A histidine on a β-strand marked the site on this target, a hotdog fold thioesterase. Around it lay more strands, loops and a little helix, all facing a 94-residue helical minibinder.

Target sequence: MVSRESAPPNPDFVETTKRFLMEMPIARHFGFAVTHVGPGLFEITQPFRQELSFSQGIFQAGPVGTLADMAAACAGITMLPRGWGASTVDYTIKLIAPAAGEKLVARGRFVRSGRTLSVSAADVYAVRHENETLCATALATIRNFEVTGS

Starting binder: SALRAIVRQMLEGETALSDEELREVRDALYALAEYGSRRDPDGRHASAGELRAAVERTAADFKADGFSTSFISRYRWYARGLVDLILMRQADDD

In silico complex, binder last:
Amino acid sequence: MVSRESAPPNPDFVETTKRFLMEMPIARHFGFAVTHVGPGLFEITQPFRQELSFSQGIFQAGPVGTLADMAAACAGITMLPRGWGASTVDYTIKLIAPAAGEKLVARGRFVRSGRTLSVSAADVYAVRHENETLCATALATIRNFEVTGS
Amino acid sequence: SALRAIVRQMLEGETALSDEELREVRDALYALAEYGSRRDPDGRHASAGELRAAVERTAADFKADGFSTSFISRYRWYARGLVDLILMRQADDD
Repeated sequence: MVSRESAPPNPDFVETTKRFLMEMPIARHFGFAVTHVGPGLFEITQPFRQELSFSQGIFQAGPVGTLADMAAACAGITMLPRGWGASTVDYTIKLIAPAAGEKLVARGRFVRSGRTLSVSAADVYAVRHENETLCATALATIRNFEVTGS
Repeated sequence: SALRAIVRQMLEGETALSDEELREVRDALYALAEYGSRRDPDGRHASAGELRAAVERTAADFKADGFSTSFISRYRWYARGLVDLILMRQADDD
């Protein structure tokens, strides 16, 4: 009996996916930190920075969307074989509430894979005084591709 | 089982939950994995809708037992990820 692997095919998926995110210059600029990685799961935090804000204590929607996109995409990358990469085709984001807090937490999860496209989701929370408030939800379409021709 | 190994992989390195909370999430995810793996007398697995309903029933049980909204949200994140992996494995079994 042949069964499809539901475990990550890349045994180094934690370090592969962390490196994918953290090597982007925007990661340092936004202050991304990876706080959890699992099969199909990726959690990122982003501190509040006045130069990226809507107003004091409130994140601008652009950075919120960037974080959601990255969490969703990276959740998908955890499920890719070694030597594969991904790029976002599109994402839809719903900005549910003001992103008011000292940091954001984005929780990405892999949803489904097709032949060349996959779907991932992310929820973004604003954190204030250790309370999390959902401020955005996103659904992303991801194109997967072999990087080295393997 | 392979799904129990995946649950352990999902929770590896978790630091936002207390030891008790981690045990509760792990046990709930194991139960979800077992539910999704078994076949009824007609040879069918639980559907996507049934698996998602099981996630919400467990979330409601945690709420009734006094677990925080933060804990329940984190449980849902793990559980929804696991549902999609269960569904992939069920498709391979068919």

All structures and outcomes here came from computation, not from measurement.

At the start, binder helix 1 lay against target Pro39. On binder helix 4, Trp77 touched that histidine, His36, along with target Leu41, Phe42, Glu43 and Arg107, and hydrogen-bonded to the target's Gly108 backbone. Binder Arg74 and Asp84 formed salt bridges with target Glu43 and Arg109, respectively.

## Step 1: R74V/M88L

Engineered into the starting design, R74V/M88L loosened predicted binding greatly. Valine could not replace Arg74's salt bridge to target Glu43, and Met88 had rested on target Arg4. No reliable pose emerged, so the new contacts were unknown.

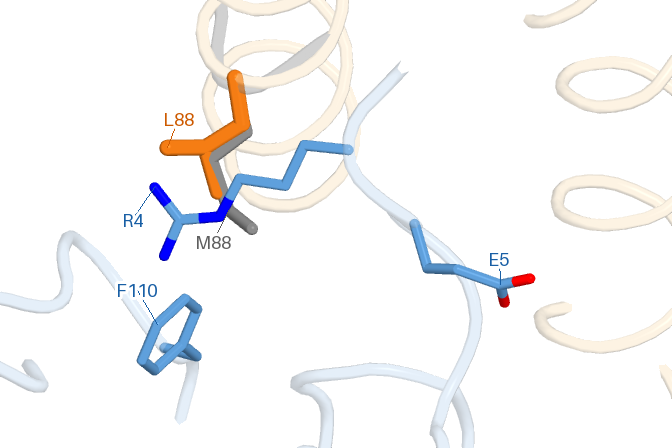
M88L overlaid on the earlier pose near target Arg4, Glu5 and Phe110, with the old side chain gray, the new orange and the target blue. Each close-up shows one of several predicted models, with close polar atoms joined by dashes; only those that persist from model to model count as bonds in the text.

## Step 2: E12Y/W77N

As for E12Y/W77N, the binder was predicted to bind far worse, with no trustworthy placement. Loop residue Glu12 had only grazed target His36 and Val37. The likelier cause was trading Trp77's broad ring for a small amide.

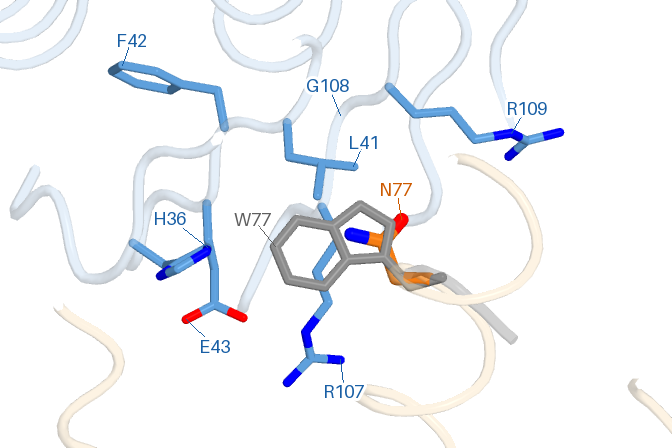
W77N beside target His36, Leu41, Glu43 and Arg107.

## Step 3: G13N/W77H

Modelled binding after G13N/W77H deteriorated sharply, and the pose was again uncertain. Loop residue Gly13 had just brushed target His36. Histidine kept a ring at binder position 77, but probably one too small to span tryptophan's patch.

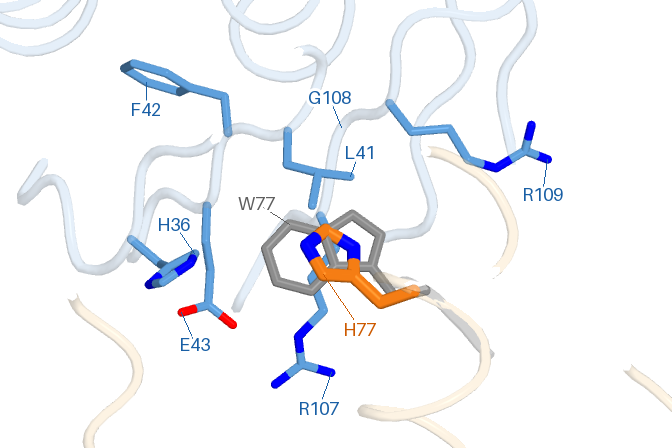
W77H overlaid on the earlier pose near target His36, Leu41 and Arg107.

## Step 4: R74Y/R80Q

The R74Y/R80Q variant was predicted to associate less readily than the running best. Tyr74 hydrogen-bonded to target Glu43 and Arg107, while Gln80 kept Arg80's packing on target Arg109 and added a hydrogen bond. These neutral bonds may not have repaid the lost salt bridge.

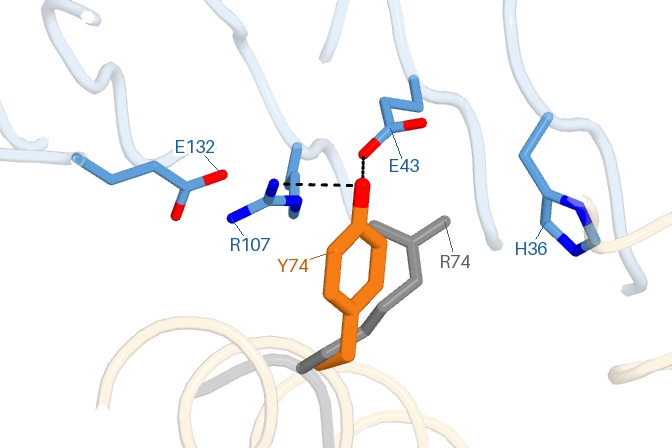
R74Y with target Glu43 and Arg107.

## Step 5: W77Y/R89K

Introducing W77Y/R89K gave much looser computed binding. Tyr77 hydrogen-bonded to target His36 but lost target Phe42, Glu43 and the Gly108 backbone bond, suggesting that tryptophan's size and ring NH both mattered. Lys89 reached target Val2 and Ser3, where Arg89 had skimmed target Ser6.

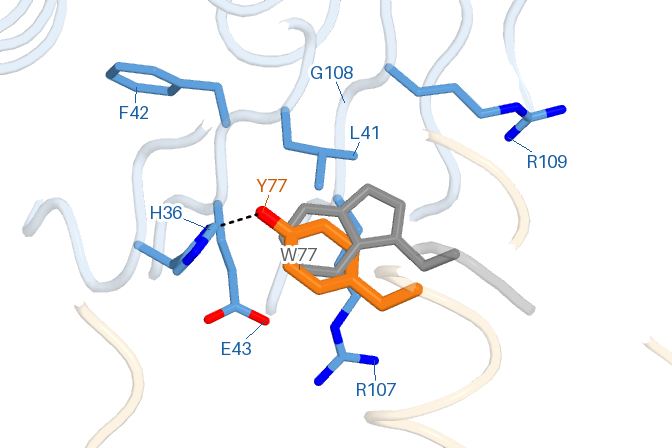
W77Y among target His36, Leu41, Phe42 and Gly108.

## Step 6: G13A/D92E

Built into the running best, G13A/D92E weakened predicted binding. Ala13 gained packing on target His36, but Glu92, late in helix 4, largely lost Asp92's contact with target Arg4. Its charge may also have sat poorly near target Glu5.

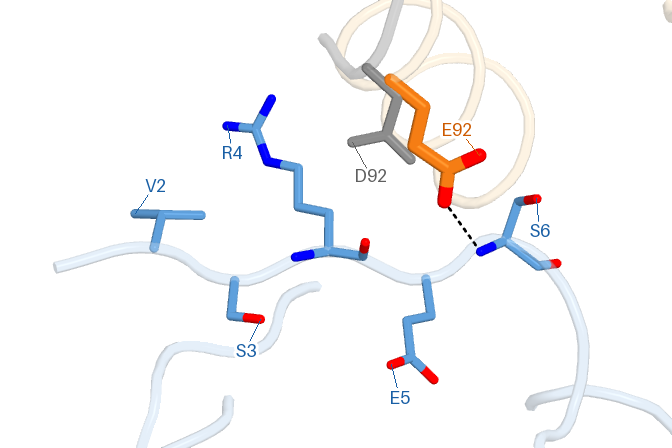
D92E near target Arg4 and Glu5.

## Step 7: M10R/D92N

With M10R/D92N, the binder ended up binding worse in the model. Arg10 kept target Leu41 but lost Met10's contacts with target Pro39 and His36, and Asn92 let go of target Arg4. Hydrogen bonds appeared elsewhere, but a charge probably suited the nonpolar patch less than methionine had.

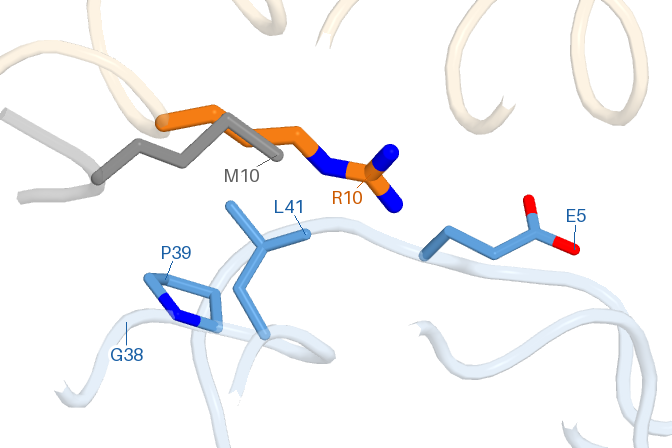
M10R beside target Pro39 and Leu41.

## Step 8: L11D/E14D

Predicted binding after L11D/E14D declined. Both binder residues had been marginal neighbors of target His36; Asp14 remained so, and Asp11 lost touch. Binder Ile6 slipped off target Ser6 and Ala7, perhaps because aspartate, a poor helix former, unsettled helix 1.

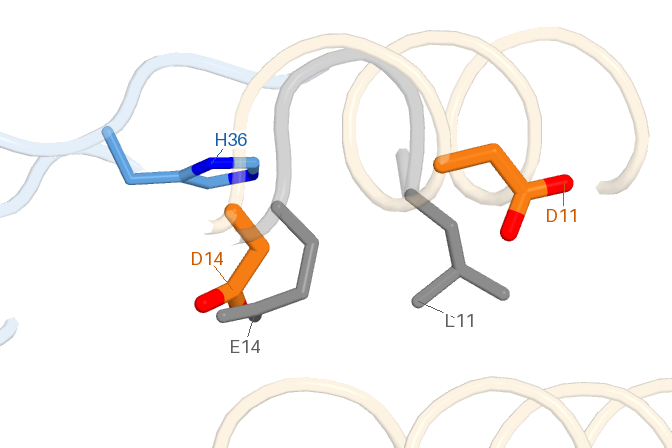
L11D/E14D near target His36.

## Step 9: Y78V/M88Q

The Y78V/M88Q variant was expected to associate more readily, and became the running best. Val78 kept target Leu41 but gave up Tyr78's packing and hydrogen bond with target His36. Gln88 left target Arg4 for the fringe of Phe110 and Arg112. These sparser contacts did not explain the gain, and neither swap was tested alone.

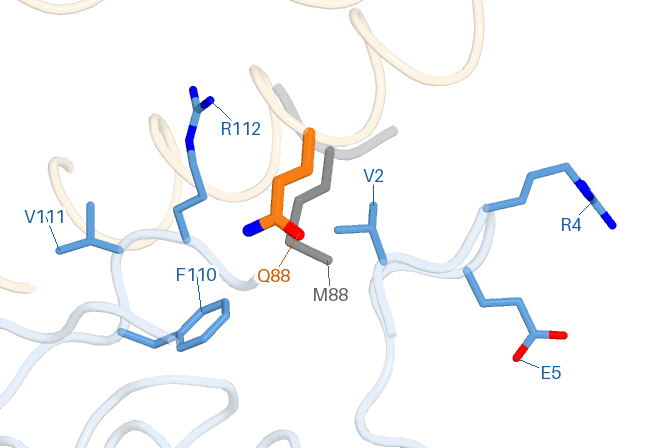
M88Q near target Arg4, Phe110 and Arg112.

## Step 10: Q9E/R80W

Introducing Q9E/R80W gave far looser predicted binding and no dependable pose. Gln9 had lain against target Pro39, and Arg80 along target Arg109. Either a charge beside proline or a bulky ring against the strand could have been responsible.

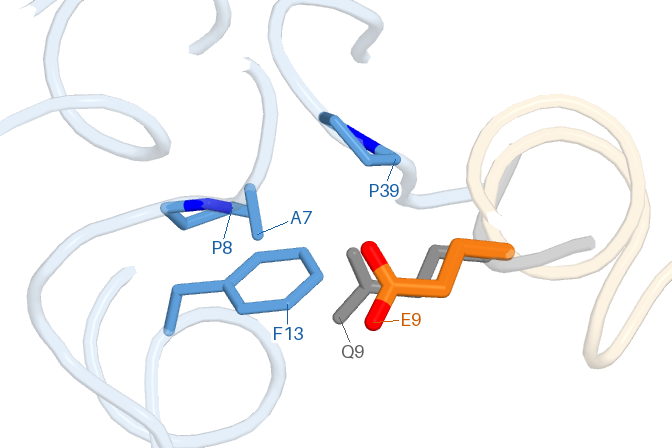
Q9E near target Phe13 and Pro39.

## Step 11: I6L/D84S

Engineered into the running best, I6L/D84S tightened predicted binding, and both swaps were carried forward. Leu6 kept target Ser6 and Pro39 but dropped Ala7. Ser84 exchanged the salt bridge to target Arg109 for hydrogen bonds to the backbone of target Phe110 and Val111.

Binder Leu85 now packed on target Pro39 and Met79, and binder Gln88 on target Phe110. The small serine may have let helix 4 settle closer, though the pair shared the credit.

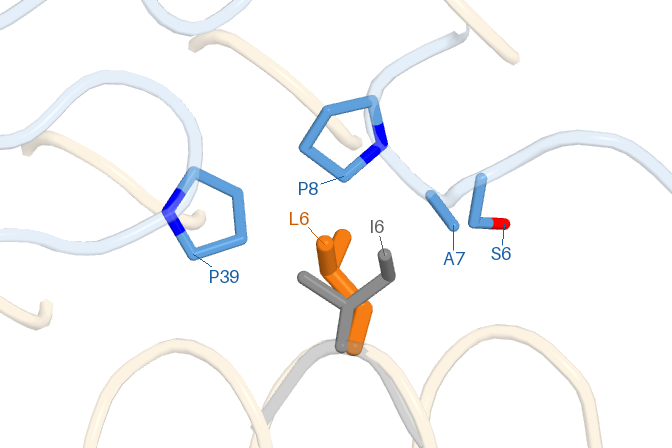
I6L with target Ser6, Ala7 and Pro39.

## Step 12: L6I/H45R

As for L6I/H45R, modelled binding ended up worse. Ile6 regained target Ala7, but binder Gln88 lost target Phe110. Binder loop position 45 made no lasting contact as either histidine or arginine. Leucine might have fitted better, though the second swap clouded the comparison.

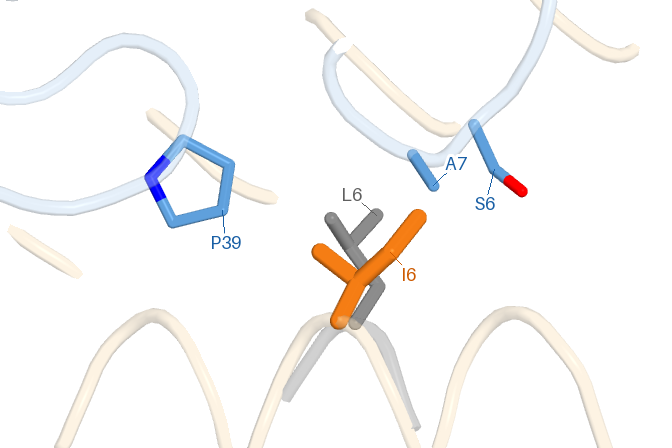
L6I with target Ser6, Ala7 and Pro39.

## Step 13: H45R/R89Q

Computed binding after H45R/R89Q deteriorated. Arg45 again stayed clear of the target, and the shorter Gln89 lost Arg89's hydrogen bond to target Ser6. That loss was a plausible cause, but H45R, shared with the previous step, could have acted indirectly.

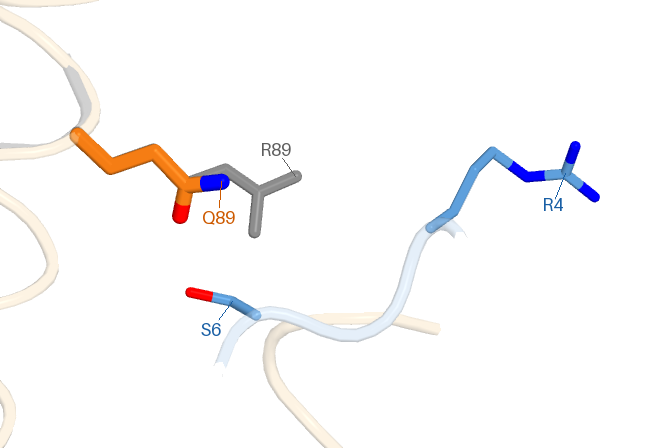
R89Q near target Arg4 and Ser6.

## Step 14: E12L/D93E

The E12L/D93E variant was predicted to associate less readily than the running best. Leu12, like Glu12, hardly reached target His36 and Val37, and binder position 93 stayed off the interface. Binder Glu14 even gained a hydrogen bond to target His36, so contacts left the decline unexplained.

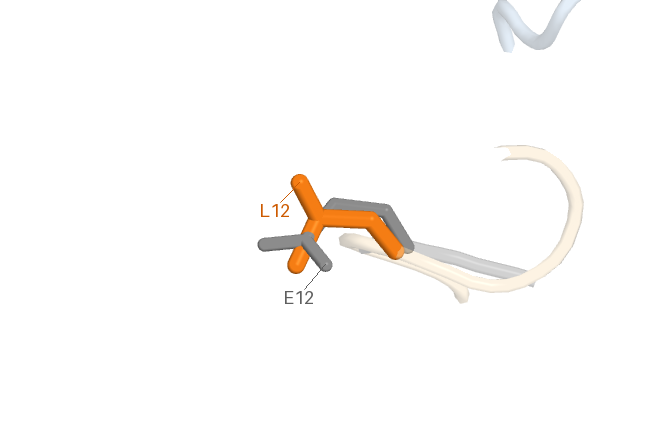
E12L, with no target residue near enough to draw.

## Step 15: R74K/R80Q

Introducing R74K/R80Q gave much looser modelled binding. Lys74 kept the salt bridge to target Glu43, but Gln80 lost target Arg109. Helix 1 also shifted, with Leu6 leaving target Ser6 and Pro39, and Met10 leaving target Leu41. A positive charge at binder position 74 was apparently not enough to hold the pose, at least alongside R80Q.

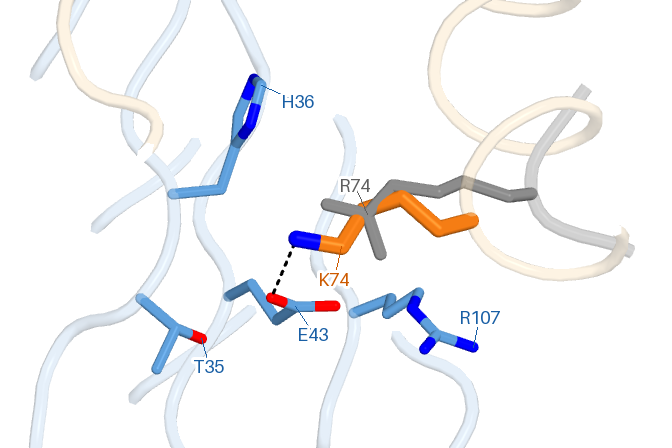
R74K with target Glu43 and Arg107.

## Step 16: E14Y/V78I

Added to the running best, E14Y/V78I roughly preserved predicted binding and was not kept. Ile78 touched target Leu41 as valine had. Tyr14 retained target His36 and added a hydrogen bond to target Glu43, while binder Arg74 moved its salt bridge from Glu43 to target Glu132. Gain and loss may have cancelled.

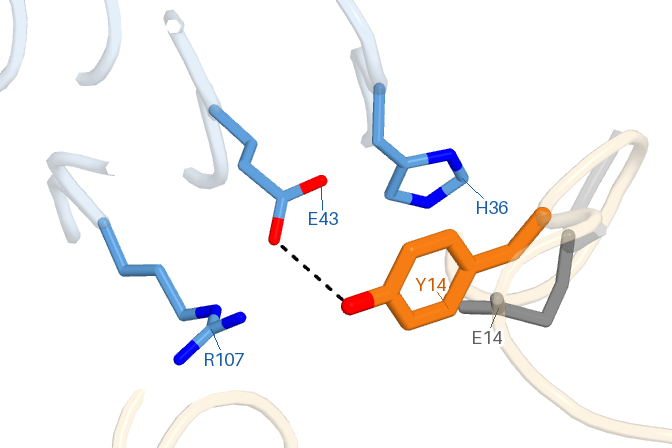
E14Y with target His36 and Glu43.

## What the target wanted

The best design came from step 11 and carried I6L/Y78V/D84S/M88Q. Its predicted binding was far better than the start's, with a confidently modelled interface.

Final binder: SALRALVRQMLEGETALSDEELREVRDALYALAEYGSRRDPDGRHASAGELRAAVERTAADFKADGFSTSFISRYRWVARGLVSLILQRQADDD

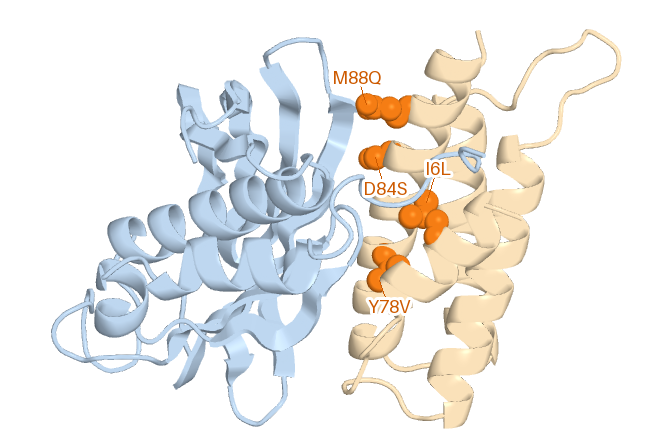
The final complex, target pale blue and binder pale orange, with side chains changed from the start as orange spheres.

The predictions favored tryptophan at binder position 77, spanning target His36, Leu41, Phe42, Glu43 and Arg107 and bonding to the Gly108 backbone. They also favored binder Arg74 opposite target Glu43, binder Arg80 along target Arg109, and a modest aliphatic residue at binder position 78 against target Leu41.

Farther along helix 4, they favored neutral polar side chains that could bond to the target's backbone: Ser84 to target Phe110 and Val111, and Gln88 to target Ser113. Binder Leu85 supplied nonpolar packing, and binder Arg89 reached target Ser6. On helix 1, uncharged Leu6, Gln9 and Met10 covered target Pro39.

Because swaps came in pairs, each preference remained an inference. The predictions argued against smaller residues at binder position 77, against replacing binder Arg74 or Arg80, and against new charges on helix 1.